Reshaping a nanobody against the methyltransferase CheR

A largely helical surface that mixes acidic and hydrophobic side chains poses a chemical problem: a binder has to cover the greasy parts without stranding the neighbouring charges away from water. The site here is such a surface, on the chemotaxis protein methyltransferase CheR from Sandaracinus amylolyticus, and the binder is a nanobody of 122 residues.

The target sequence, possibly a single domain of the protein: MTIVVIEDHADSLEMICEVLELRGLVAHGFSSGAAAWAAIAQSAPDVVMTDLRMGTMSGIELAKLVRNEPSLDGVALVALSGDVPELQRHQSDGLFDMLLAKPVDLVELPQRLEALRGRRAARVVDR

The starting nanobody: QVQLQESGGGSVQAGGSLTLSCAASGYTGDVSLMGWFRQAPGKENEGVAAIHNKFGYTTYADSVKGRFTISRDNAKDTVYLRMNSLKPEDTAIYYCASLIRNLEDNKRKQYWGQGTQVTVSS

All structures and outcomes here are computed, with effects on binding inferred from models of the complex and never measured. Numbering runs sequentially along each chain and follows no antibody scheme. Each candidate is built on and compared with the working design, the best one so far, which is initially the starting nanobody.

1. The first candidate combines H52→L in CDR2 with I100→V in CDR3. H52 rests against the target's M15, while I100 has no consistent contact. The predicted effect is negative, and the model cannot place the nanobody with confidence. A branched leucine may be a poor stand-in for a flat ring beside methionine, but the change at 100 could also be responsible.

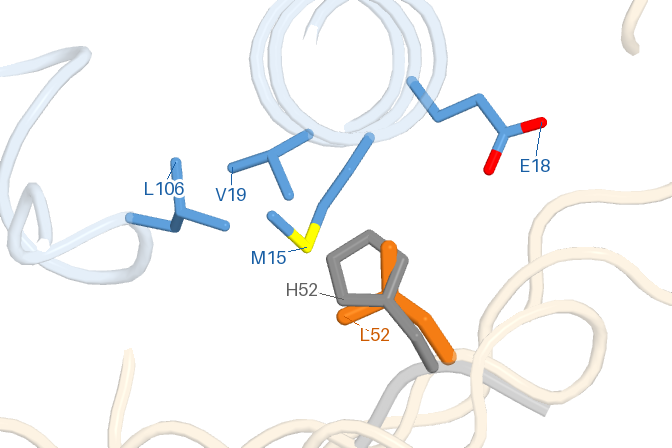
H52→L near target M15, E18, V19 and L106, with the old side chain in gray, the new one in orange and target residues in blue. Each close-up shows one of several predicted models, with close polar atoms joined by dashes; the text follows the consensus of the predictions, so the two can differ.

2. Next come A50→S and Y57→R, both in CDR2. A50 only grazes target V107, and Y57 lies against target M15. Together they are predicted to diminish binding, leaving no reliable docking geometry. A hydroxyl near valine or a guanidinium near methionine could be unfavorable, though the two cannot be told apart here.

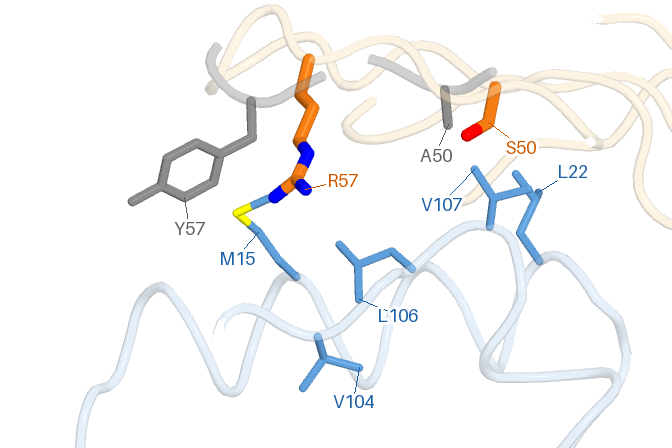
Y57→R and A50→S with target M15, L22, V104, L106 and V107.

3. L33→I in CDR1 is paired with L99→F in CDR3. L33 contacts target V19 and L22, and L99 sits against target E18, E21 and L22. The modelled interface deteriorates and the binding mode becomes uncertain. Both new residues are still hydrophobic, which suggests that shape matters at one or both positions.

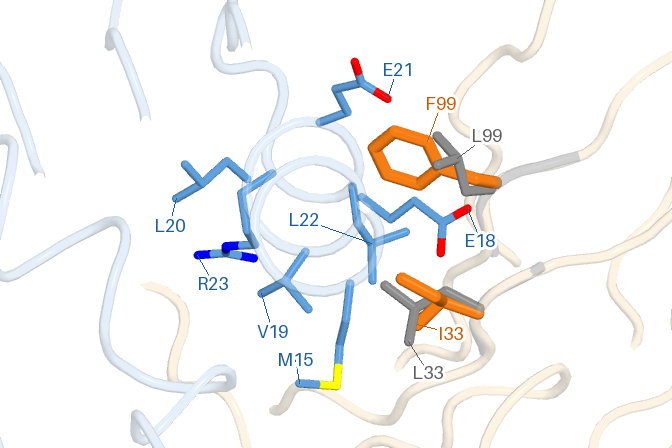
L33→I and L99→F, overlaid on the earlier design's pose, with target M15 and E18 through R23.

4. K54→T alters a CDR2 lysine that forms a salt bridge with target E14. On its own, this substitution has a negative predicted effect, and no trustworthy pose emerges. Threonine is short and neutral, so the likely cost is a positive charge that can reach the acidic end of the helix.

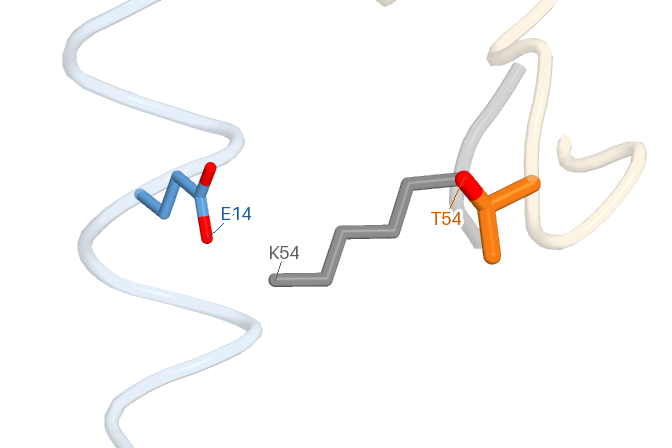
K54→T beside target E14.

5. L99→V changes just the CDR3 leucine that meets target E18, E21 and L22. The candidate is predicted to diminish binding, and its position on the target is unresolved. Valine is one carbon shorter and branches next to the backbone, so it probably cannot reproduce leucine's fit against the helix.

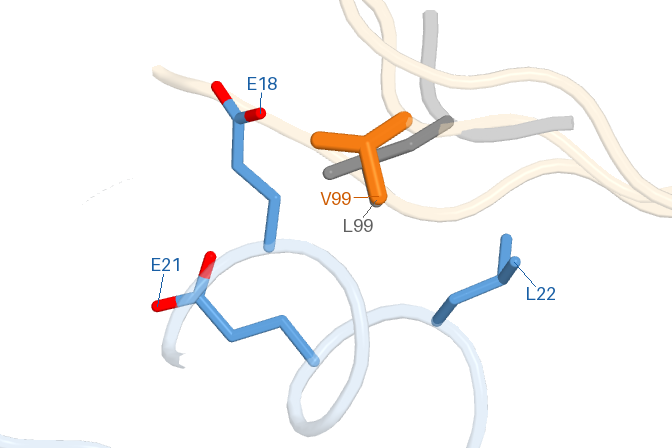
L99→V with target E18, E21 and L22.

6. In CDR2, T59→I replaces a threonine that leans on target L106 and V107. The modelled interface deteriorates, with no dependable placement of the nanobody. Although these neighbours are hydrophobic, isoleucine adds bulk and removes a hydroxyl that could bond to nearby backbone, and either change may be costly.

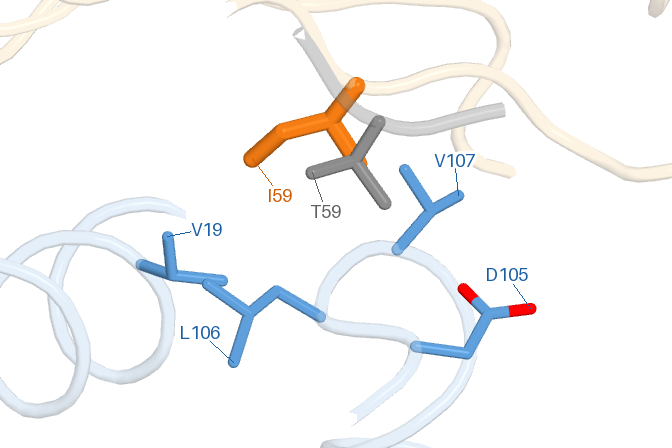
T59→I with target V19, D105, L106 and V107.

7. Two CDR3 substitutions, R108→H and Q110→G, arrive together. R108 lies against target E18 and forms salt bridges with both E18 and E21, while Q110 brushes the target from E21 to G24. The predicted effect is negative, and the model settles on no clear arrangement. Histidine is shorter than arginine and mostly uncharged, and glycine may loosen the loop, so either could contribute.

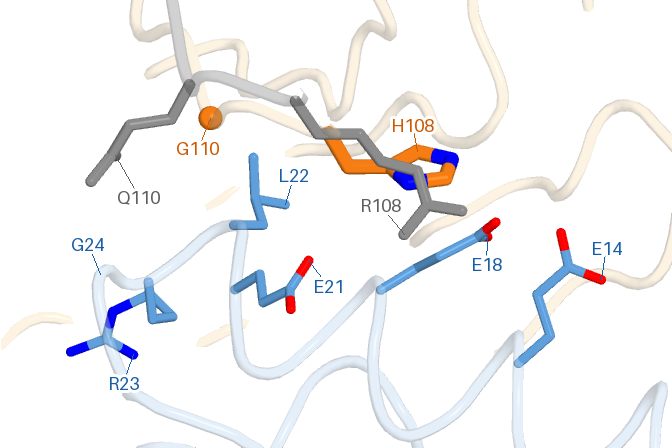
R108→H and Q110→G with target E14, E18 and E21 through G24.

8. F55→Q exchanges a CDR2 ring that covers target D11, E14 and M15. This is predicted to diminish binding, and the docking is no longer well defined. The ring probably offers a broad face to the methionine and to the carbon atoms of the acidic side chains, which a flexible, polar glutamine cannot match.

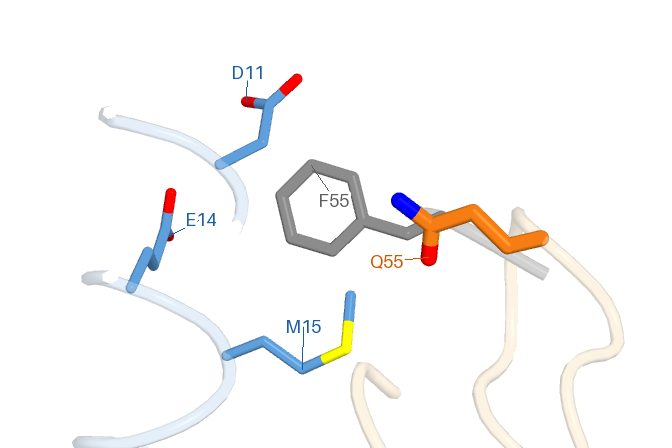
F55→Q with target D11, E14 and M15.

9. S32→D in CDR1 accompanies R108→K in CDR3. S32 is in marginal contact with target E18, and R108 pairs with target E18 and E21. Here the modelled interface deteriorates, without a convincing pose to inspect. Aspartate might repel E18, or lysine might span two carboxylates less well than arginine does; the pair leaves this open.

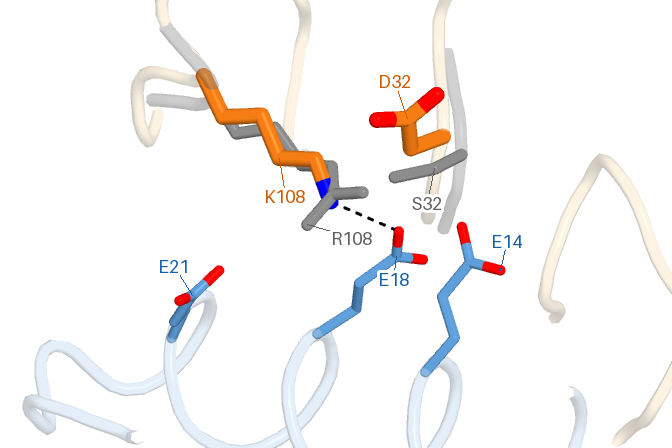
R108→K and S32→D with target E14, E18 and E21.

10. S32→L changes only that CDR1 serine at the fringe of target E18. The predicted effect is positive, and the candidate becomes the working design. L32 itself still hardly touches E18, and the differences lie elsewhere. The nanobody's L33 reaches target M15, while its T59 and Q110 form hydrogen bonds to the target backbone at L106 and E21, respectively. Meanwhile K54 loses its salt bridge to target E14, F55 leaves target M15, and R108 stops packing against target E18. Leucine may act indirectly by shifting how the loops sit, since its own contacts do not explain the gain.

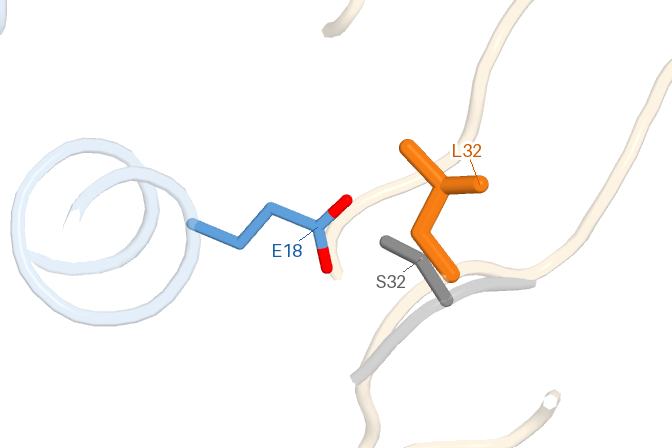
S32→L next to target E18.

11. H52→F revisits the CDR2 histidine, which in the working design touches target M15 and forms a hydrogen bond with target E18. The modelled interface improves greatly, and F52 is carried forward with L32. The new ring contacts both M15 and L106 of the target. The nanobody's framework F37 gains target V107, and its K54 now packs and forms a salt bridge with target D11. The contact from L33 to target M15 and the bond from Q110 to the backbone of target E21 disappear. A larger, nonpolar ring joining two hydrophobic parts of the site appears to be worth more than histidine's hydrogen bond. Leucine, tried here alongside I100→V, may have lacked the necessary breadth.

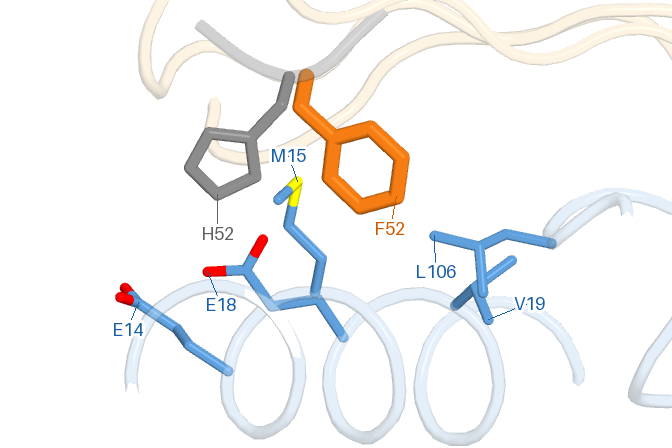
H52→F with target E14, M15, E18, V19 and L106.

12. This candidate carries L32→R in CDR1 and Q110→W in CDR3. L32 skims target E18, and Q110 now rests on target L22. The predicted effect is strongly negative, and the complex cannot be modelled with confidence. Tryptophan may be too bulky for the end of the helix, or arginine may undo the indirect benefit of L32. In this pairing, adding a positive charge near a glutamate is not enough to help.

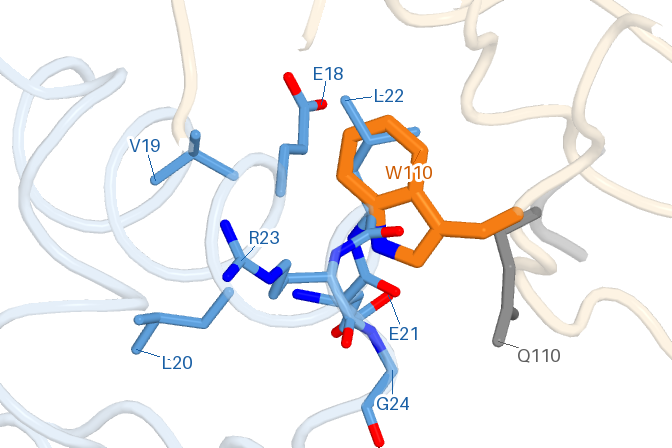
Q110→W, superimposed on the earlier design's pose, with target E18 through G24.

13. L99→F returns, this time alone, at the CDR3 leucine that contacts target E18, E21 and L22. It is predicted to diminish binding sharply, and no credible pose remains. With both the smaller valine and the larger phenylalanine faring worse, this position seems to call for leucine's particular size and shape.

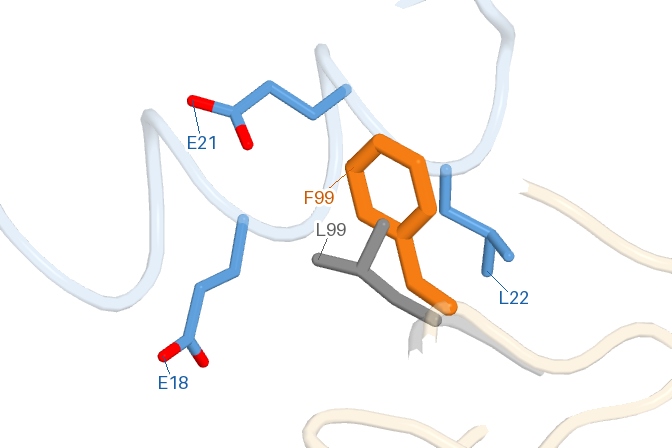
L99→F, placed on the earlier design's pose, with target E18, E21 and L22.

14. L33→H replaces the CDR1 leucine that now lies against target E18, V19 and L22. The modelled interface deteriorates severely, leaving the nanobody's orientation in doubt. A rigid, polar imidazole is probably a poor match for valine and leucine. Along with the earlier candidate containing I33, this is consistent with a snug aliphatic fit.

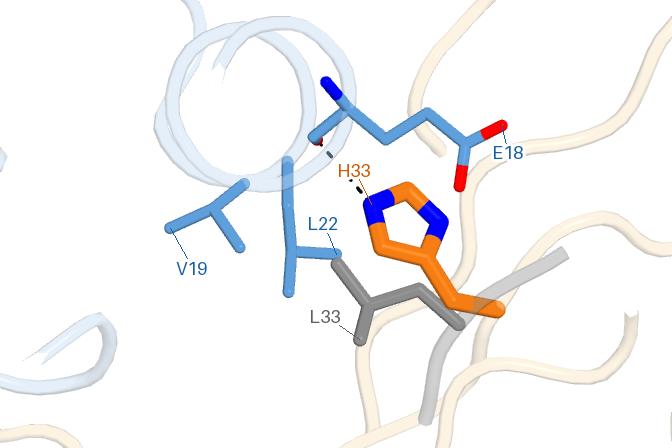
L33→H with target E18, V19 and L22.

15. N53→I and Y57→K both fall in CDR2. N53 makes no lasting contact with the target, and Y57 rests on target M15. The pair is predicted to boost binding, and both substitutions enter the working design. I53 also has no stable contact, while K57 keeps the contact with M15, presumably through its carbon chain. The nanobody's F52 extends to target V19 and its F55 regains target E14 and M15, although its K54 gives up target D11. The loop may settle more closely onto the helix, but neither substitution can be credited alone. Position 57 evidently need not be aromatic, and the earlier result with arginine could reflect either that side chain's shape or the accompanying A50→S.

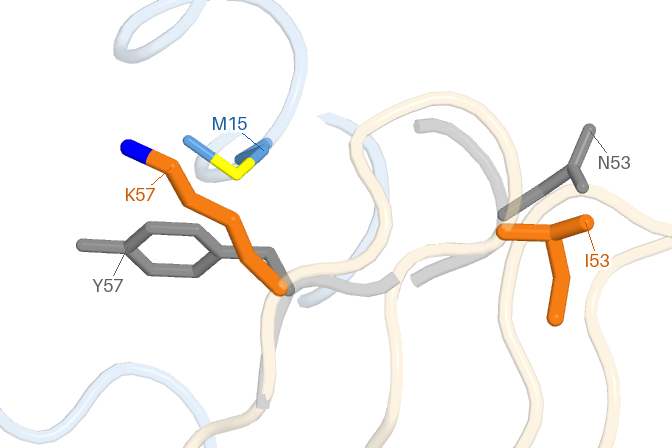
Y57→K and N53→I with target M15.

The best design overall carries S32→L, H52→F, N53→I and Y57→K. Its predicted binding is far better than that of the starting nanobody, and its interface is modelled with confidence.

The final sequence: QVQLQESGGGSVQAGGSLTLSCAASGYTGDVLLMGWFRQAPGKENEGVAAIFIKFGKTTYADSVKGRFTISRDNAKDTVYLRMNSLKPEDTAIYYCASLIRNLEDNKRKQYWGQGTQVTVSS

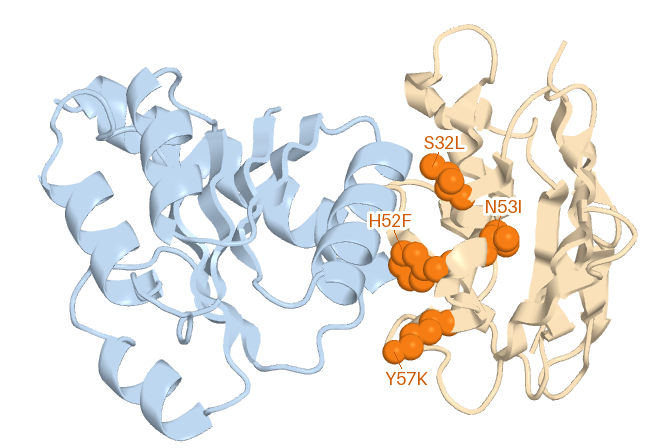
The whole final complex, with the target in pale blue, the nanobody in pale orange and the side chains that differ from the start as orange spheres.

For this target, the predictions favor closely fitted hydrophobic side chains over its M15, V19, L22 and L106. On the nanobody, that means a phenylalanine at 52 to span target M15, V19 and L106, another at 55 over target D11, E14 and M15, and leucines at 33 and 99 flanking target L22. Position 59 suits threonine, which in the final model both packs against target L106 and V107 and forms hydrogen bonds to their backbone.

Around this core, the models favor long, positively charged side chains facing the acids. The nanobody's K54 pairs with target E14, its R108 with target E21 and its framework K65 with target D105, though only K54 is tested by itself. Leucine at 32 is favored despite making little contact, and I53 and K57 are supported as a pair.

The predictions argue against resizing L99, putting polar residues such as histidine at 33 or glutamine at 55, removing the charge at 54, or trading T59 for isoleucine. Replacements of R108 and Q110 also fare worse, but only in combinations, so keeping those two is a precaution that rests on weaker evidence.